Researcher: How does a nanobody grip a surface that mixes charged side chains, aromatic rings and exposed backbone, paying for the water it strips from each polar group? That is the problem posed by this site on the divalent-cation tolerance protein CutA, from an unclassified Streptomyces.

The target sequence is: MADVRLCAVTITAPEEAWLADFVRSLVADRLCAGAHITSPIRSIYRWQSEIYDRPEAHVTLHTRAEHVPAIIARANDQHPYEVPCVVATEITDAAPDYAAWIVEQTERP

The starting nanobody is: QVQLVESGGALVQPGGSLRLSCAASGFDVSKAVARWYRQAPGKEREWVAGMKRLNGHKSYEDSVKGRFTISRDDARNTVYLQMNSLKPEDTAVYYCNVHDPDSYWGQGTQVTVSS

A model of the two together, with the target as the first chain:
Amino acid sequence: MADVRLCAVTITAPEEAWLADFVRSLVADRLCAGAHITSPIRSIYRWQSEIYDRPEAHVTLHTRAEHVPAIIARANDQHPYEVPCVVATEITDAAPDYAAWIVEQTERP
Amino acid sequence: QVQLVESGGALVQPGGSLRLSCAASGFDVSKAVARWYRQAPGKEREWVAGMKRLNGHKSYEDSVKGRFTISRDDARNTVYLQMNSLKPEDTAVYYCNVHDPDSYWGQGTQVTVSS
Repeated sequence: MADVRLCAVTITAPEEAWLADFVRSLVADRLCAGAHITSPIRSIYRWQSEIYDRPEAHVTLHTRAEHVPAIIARANDQHPYEVPCVVATEITDAAPDYAAWIVEQTERP
Repeated sequence: QVQLVESGGALVQPGGSLRLSCAASGFDVSKAVARWYRQAPGKEREWVAGMKRLNGHKSYEDSVKGRFTISRDDARNTVYLQMNSLKPEDTAVYYCNVHDPDSYWGQGTQVTVSS
């Protein structure tokens, strides 16, 4: 039985519309199985010696670990920020049918 | 007041070249991620090329790699897209975008590639 490692990837962006288009393209290309967007979020961070406190959008997507490098590369290429928030966390446990669904939806030719 | 004005779009034959310009005022392009998008008739706007400020990293959509080059002239406060080996499928309105921390768009310039 193949043992496919699964990951959750968190991405934030200044605008929900951009983030929605971005993850829609990932789903279409089978780079992720699904994505859950939360907006607005309150984002607090330091950038270039200033502290910002502003609304942003947040997504958690689910995929197989082998696709994470491609997602990070595409985000780095296309994201509006110079240093985008794109972070992966390994999924240690999932409902069996949900895990199987992630694997099936991220099968690439 | 931030303003981006694209220019250089034209009708050109397949295999031809164009250089698009995106002149900025009220905004310093050397401090932002610069990007080009395009929108073909009946299609959604799609990303074409981008350029990071910090490391100068340039990136391109697969169908334009090797044919298009993004660049910037800080003295003229202008972002460019050099388009070579143009194909009919490159026909679109091309938009310039900059972001830091707000997003700004130009009005677009029409590129038409046909015999």

Modeller: Every structure and outcome here is computed, with binding judged from predicted interfaces rather than measured. Numbering runs sequentially along each chain, without an antibody scheme. Each candidate is compared with the template, the best design so far.

Researcher: Binder S59, in CDR2, rests against target D77 and hydrogen-bonds to its backbone. What does S59E do?

Modeller: It is predicted to impair binding, and the complex has no reliable pose. Glutamate would bring both bulk and a negative charge next to an aspartate, and either could be responsible.

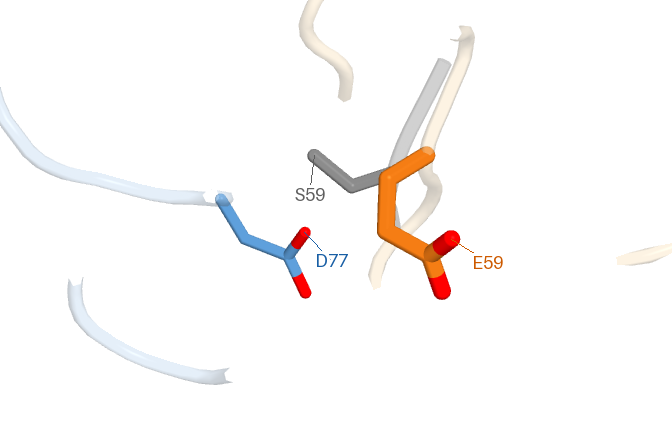
Binder swap S59E beside target D77, with the old side chain gray, the new one orange and target residues blue, as in all the close-ups. Each close-up shows one of several predicted models, with close polar atoms joined by dashes; the text goes by what most predictions agree on, which may be fewer bonds.

Researcher: Binder L54, also in CDR2, packs against target E82 and bonds to it through its own backbone. How about L54K?

Modeller: Predicted affinity is lower, with the nanobody's placement uncertain. Lysine looks like a natural partner for glutamate, but leucine's branched, nonpolar surface may matter more here than an opposite charge.

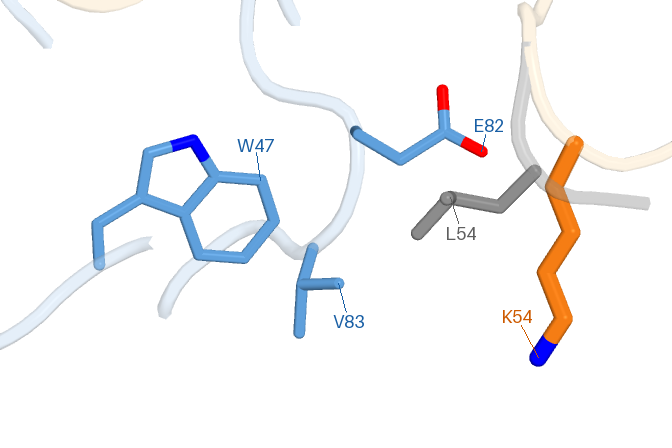
Binder swap L54K with target W47, E82 and V83.

Researcher: In CDR3, binder H99 lies against target P14, P80 and Y81. And with H99Y?

Modeller: That swap is predicted to impair binding. No dependable arrangement emerges. Tyrosine often packs well on proline, but its longer ring system may not fit this space.

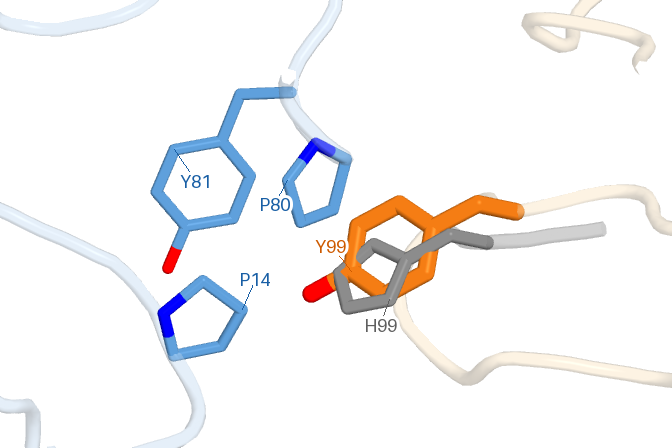
Binder swap H99Y with target P14, P80 and Y81.

Researcher: Back at the binder serine touching target D77, what happens with S59T?

Modeller: Predicted affinity drops, and the pose is unresolved. Threonine keeps the hydroxyl and adds only a methyl group, which suggests there is little spare room.

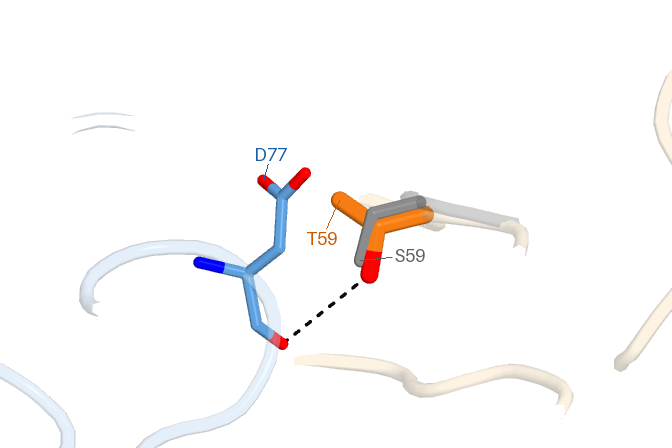
Binder swap S59T beside target D77.

Researcher: Suppose L54K and H99Y come together, changing the binder's contacts with target E82 and with P14, P80 and Y81.

Modeller: The pair is predicted to impair binding, as each swap is alone. The docking stays uncertain, with no sign that one compensates for the other.

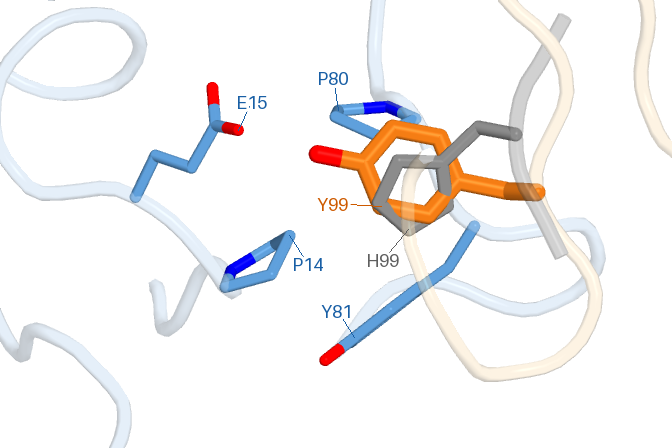
Binder swap H99Y, from the candidate also carrying L54K, with target P14, E15, P80 and Y81.

Researcher: Binder D102, in CDR3, forms a salt bridge with target R54. What if D102P accompanies S59G, at the contact with target D77?

Modeller: Predicted affinity is about the same, so the template stays. Binder G59 only grazes target D77, and P102 has no lasting contact. Elsewhere, binder V33 gains packing on target P80, and binder L54 on target W47. Those gains may offset the losses; at least in this combination, neither the serine nor the salt bridge is indispensable.

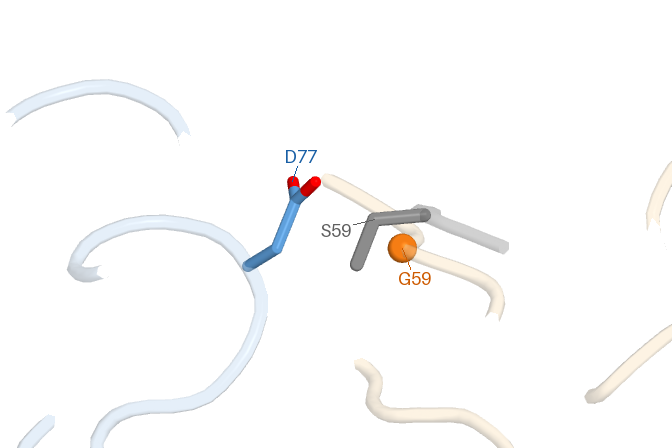
Binder swap S59G beside target D77.

Researcher: What about S59R, which puts a positive charge where the binder's serine meets target D77?

Modeller: Binding is predicted to be impaired, and no salt bridge can be inferred from so uncertain a pose. With both charges unfavorable here, size seems the likelier problem.

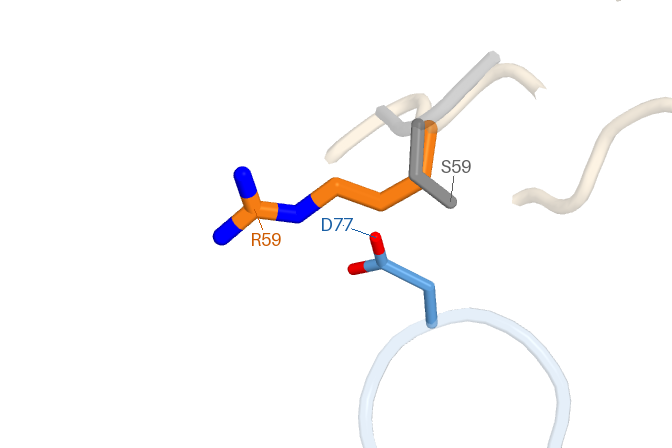
Binder swap S59R beside target D77.

Researcher: And S59H, at that same contact with target D77?

Modeller: Predicted affinity is lower, without a convincing docked structure. Every larger residue tried here fares worse, while glycine is tolerated in its paired candidate. I infer that the binder sits too close to the target for more than a small side chain.

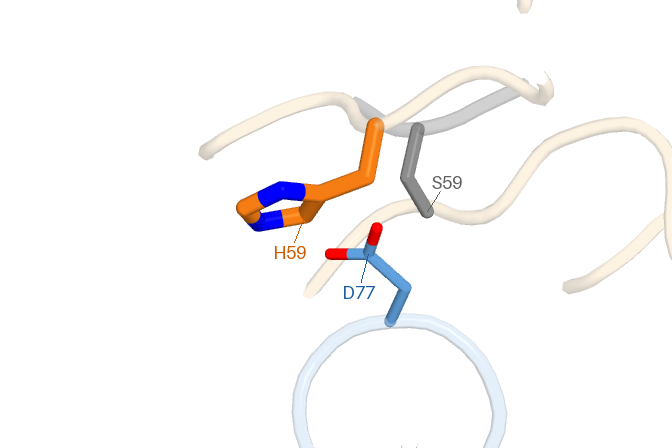
Binder swap S59H beside target D77.

Researcher: Binder V33, in CDR1, packs on target E82. So does binder K52, in CDR2, which also hydrogen-bonds to the backbone of target N76, Y81 and E82. How do V33S and K52N fare together?

Modeller: Predicted affinity is far lower. The nanobody cannot be placed with confidence. Lysine's charged tip suits a cluster of backbone carbonyls, which the shorter, neutral asparagine probably cannot reach. Serine also gives up valine's nonpolar surface, so the blame cannot be assigned to either alone.

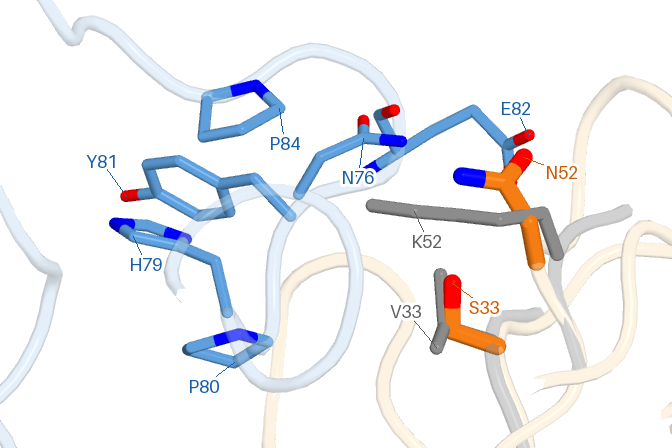
Binder swaps K52N and V33S, overlaid on the template's pose, with target N76, H79, P80, Y81, E82 and P84.

Researcher: Take K52L with H99G, altering that backbone-binding lysine and the binder histidine lying on target P14, P80 and Y81.

Modeller: Together they are predicted to impair binding, and the geometry is again in doubt. Leucine's side chain cannot donate hydrogen bonds, while glycine offers no side chain for packing. Either loss could account for it.

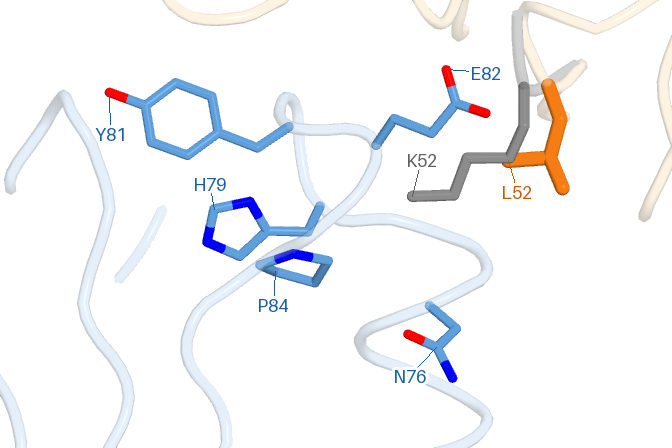
Binder swap K52L with target N76, H79, Y81, E82 and P84.

Researcher: What of L54A with D102S, at the binder's contact with target E82 and its salt bridge to target R54?

Modeller: This candidate has lower predicted affinity and no trustworthy pose. Since L54K is unfavorable alone and the salt bridge is dispensable in another pairing, I suspect the lost leucine packing, though this pair cannot prove it.

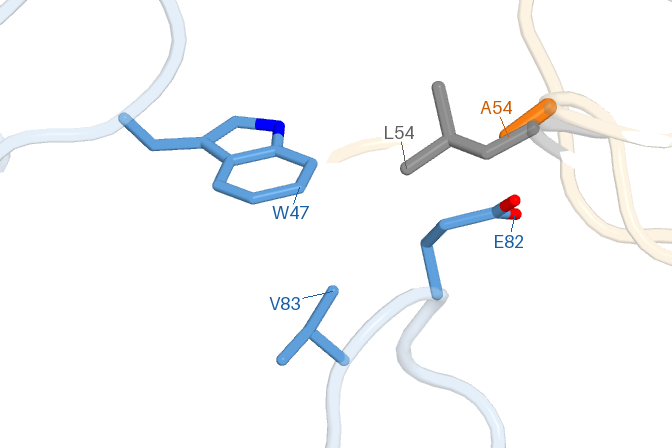
Binder swap L54A with target W47, E82 and V83.

Researcher: Binder R35, assigned to CDR1, hydrogen-bonds to the backbone of target Q78 and packs on P80. What does R35K do?

Modeller: It is predicted to impair binding, leaving the orientation unclear. Lysine keeps a long, charged side chain in the interface but lacks arginine's flat head, so it may pay a similar cost for burial with less in return.

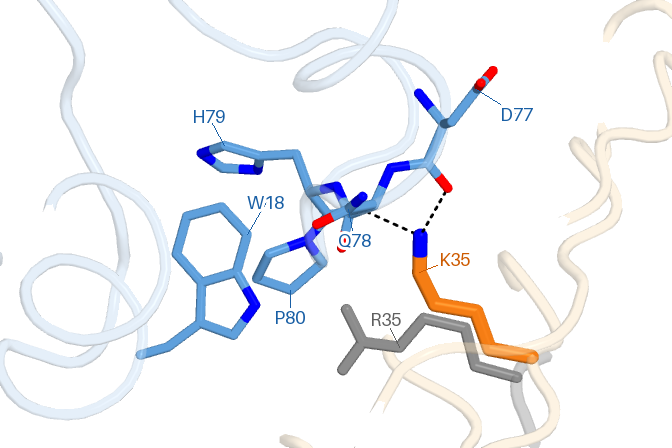
Binder swap R35K with target W18, D77, Q78, H79 and P80.

Researcher: And D102R, reversing the binder's charge in the salt bridge to target R54?

Modeller: Predicted affinity falls, and no pose is well supported. Facing one arginine with another probably adds repulsion, which could cost more than simply removing the bridge.

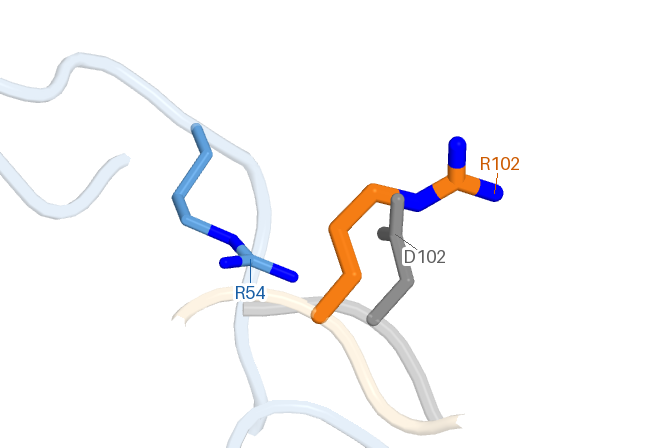
Binder swap D102R beside target R54.

Researcher: Binder R53, in CDR2, bonds to target E82 through its own backbone. What happens with R53Y?

Modeller: It is predicted to improve binding, and this candidate becomes the template. Tyrosine keeps the backbone bond, packs on target E82, and hydrogen-bonds to target W47 and Q48. Binder V33 also gains packing on target P80, and binder L54 on target W47. A rigid ring with a polar tip seems to suit this spot, lying along one target loop while reaching partners beyond it.

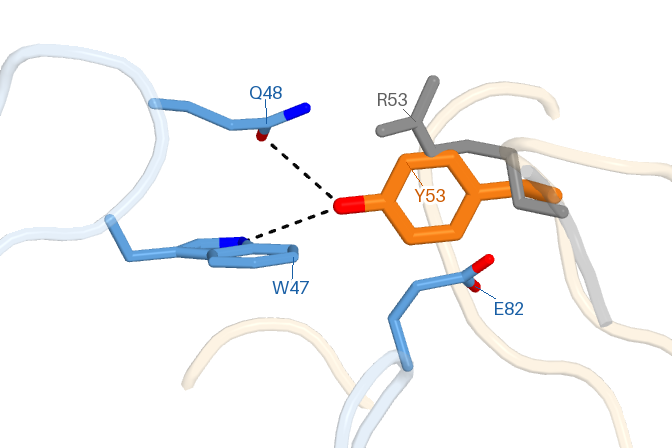
Binder swap R53Y with target W47, Q48 and E82.

Researcher: Binder H57, in CDR2, only brushes target N76 and D77, while H99 packs on target P14, P80 and Y81. How does H57R with H99T compare?

Modeller: Predicted affinity is higher, and both swaps join R53Y in the template. Binder R57 hydrogen-bonds to the backbone of target N76 and forms a salt bridge with D77, although binder K52 loses its packing on N76. Binder T99 keeps P80 and Y81 but no longer touches P14. Arginine's reach and charge plausibly suit the acidic helix end, and compact threonine may fit where tyrosine does not, but their contributions are not separated.

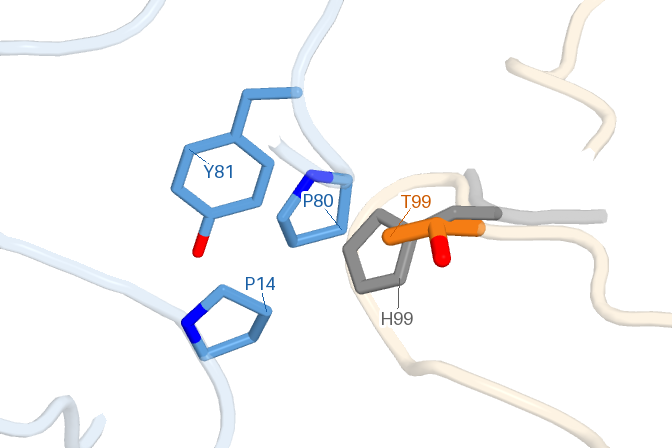
Binder swap H99T with target P14, P80 and Y81.

Researcher: Now consider R35K with Y53T. Binder R35 contacts target Q78 and P80, and Y53 engages target W47, Q48 and E82.

Modeller: The pair is predicted to impair binding severely. Binder K35 bonds to the backbone of target D77 and H79 and packs on Q78, H79 and P80. Binder T53 still bonds to E82 but loses W47 and Q48. Binder V33 and K52 also lose contacts with target Y81, and S59 its bond to D77. The lysine's new contacts may come at its neighbors' expense, while threonine lacks tyrosine's reach; both swaps could contribute.

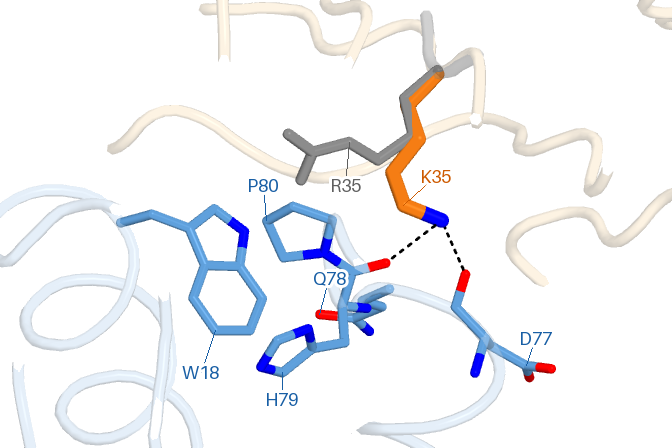
Binder swap R35K with target W18, D77, Q78, H79 and P80.

Researcher: In the template, binder P101 of CDR3 packs on target Y52 and R54. What about P101T?

Modeller: Predicted affinity is essentially unchanged, so proline stays. Threonine keeps that packing and shows a backbone hydrogen bond to target R54, while binder Y53 loses its bond to target W47. Either compact residue seems able to cover this patch.

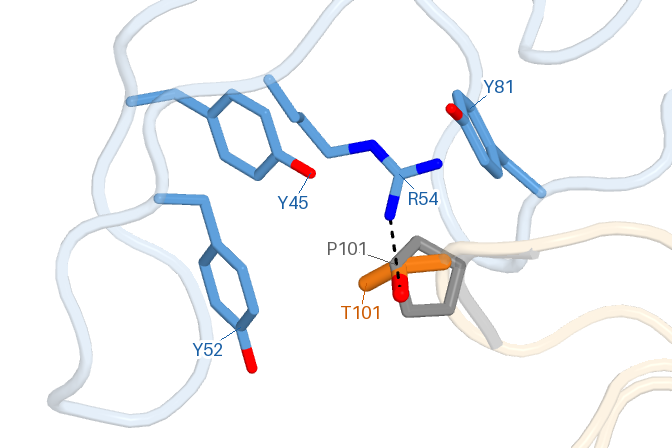
Binder swap P101T with target Y45, Y52, R54 and Y81.

Researcher: What does R35S do to the binder position that bonds to target Q78 and packs on P80?

Modeller: It is predicted to improve binding, and is carried into the template. Serine itself makes no persistent target contact. Instead, binder framework residue Y37 gains packing on target W18, and binder E44 a salt bridge with target R24, while binder S103 loses a hydrogen bond to target E15. Removing a long, charged side chain, which lysine would retain, may let the framework settle against the target's helix.

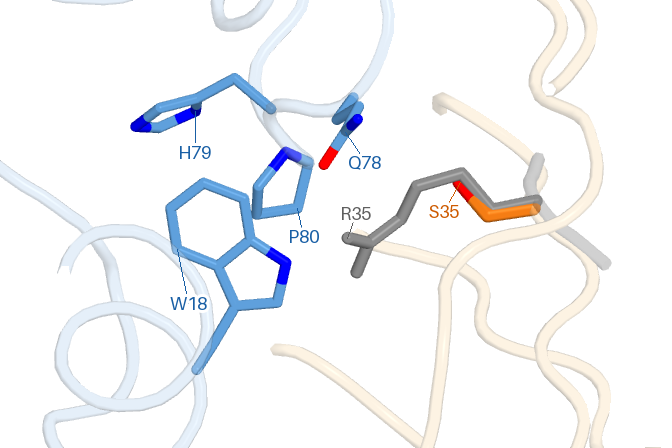
Binder swap R35S with target W18, Q78, H79 and P80.

Researcher: Binder K58, in CDR2, has no stable contact with the target. And with K58T?

Modeller: Predicted affinity stays about level, and the template keeps its lysine. Threonine makes no regular contact either, so this side chain probably lies outside the interface.

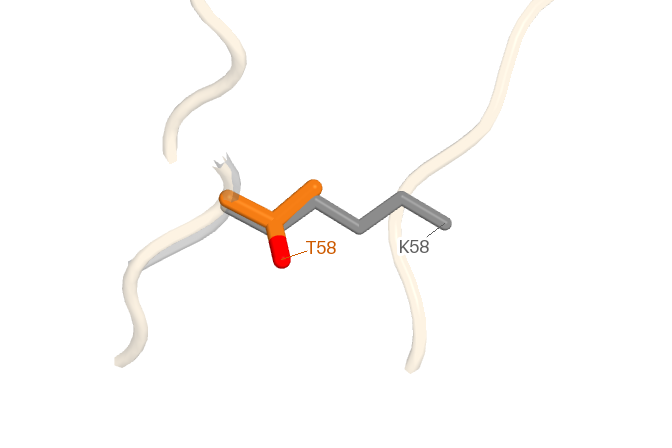
Binder swap K58T, with no target residue close enough to be drawn.

Researcher: Which design comes out best overall?

Modeller: The one carrying R35S, R53Y, H57R and H99T. Its predicted affinity is far higher than the starting design's, and its interface is modelled with confidence.

Its sequence is: QVQLVESGGALVQPGGSLRLSCAASGFDVSKAVASWYRQAPGKEREWVAGMKYLNGRKSYEDSVKGRFTISRDDARNTVYLQMNSLKPEDTAVYYCNVTDPDSYWGQGTQVTVSS

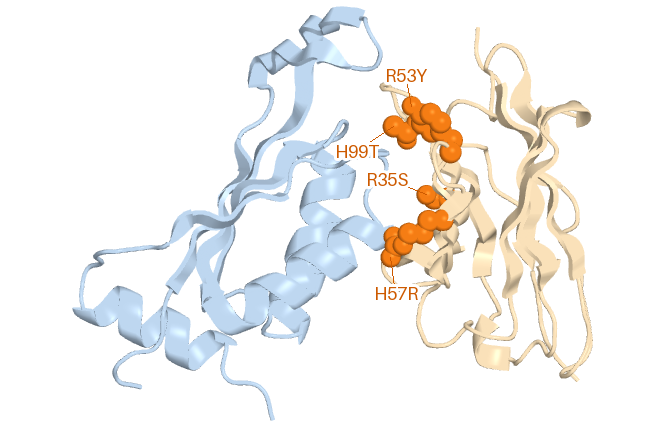
The whole final complex, with the target pale blue, the binder pale orange and side chains that differ from the start as orange spheres.

Researcher: So what does this target want from a binder?

Modeller: The predictions favor a CDR2 that grips the target stretch from N76 to E82. That means a long hydrogen-bond donor at binder 52 for the backbone, an aromatic with a polar tip at 53 reaching target W47 and Q48, and leucine at 54 for packing. Arginine at binder 57 meets target D77, while V33 and a compact T99 cover target P80 and Y81. The evidence for positions 33, 52, 57 and 99 rests largely on paired swaps.

They also favor small side chains at binder 35 and 59. With serine at 35, the framework takes part: binder Y37 meets target W18, E44 pairs with R24 despite lying near the like-charged D21, and R45 pairs with D21. In CDR3, proline or threonine serves at 101, and D102 complements target R54 without appearing essential.

The predictions argue against anything larger than serine at binder 59, lysine at 35 or 54, tyrosine at 99, and arginine at 102. On this surface, an opposite charge appears useful only where the side chain also fits.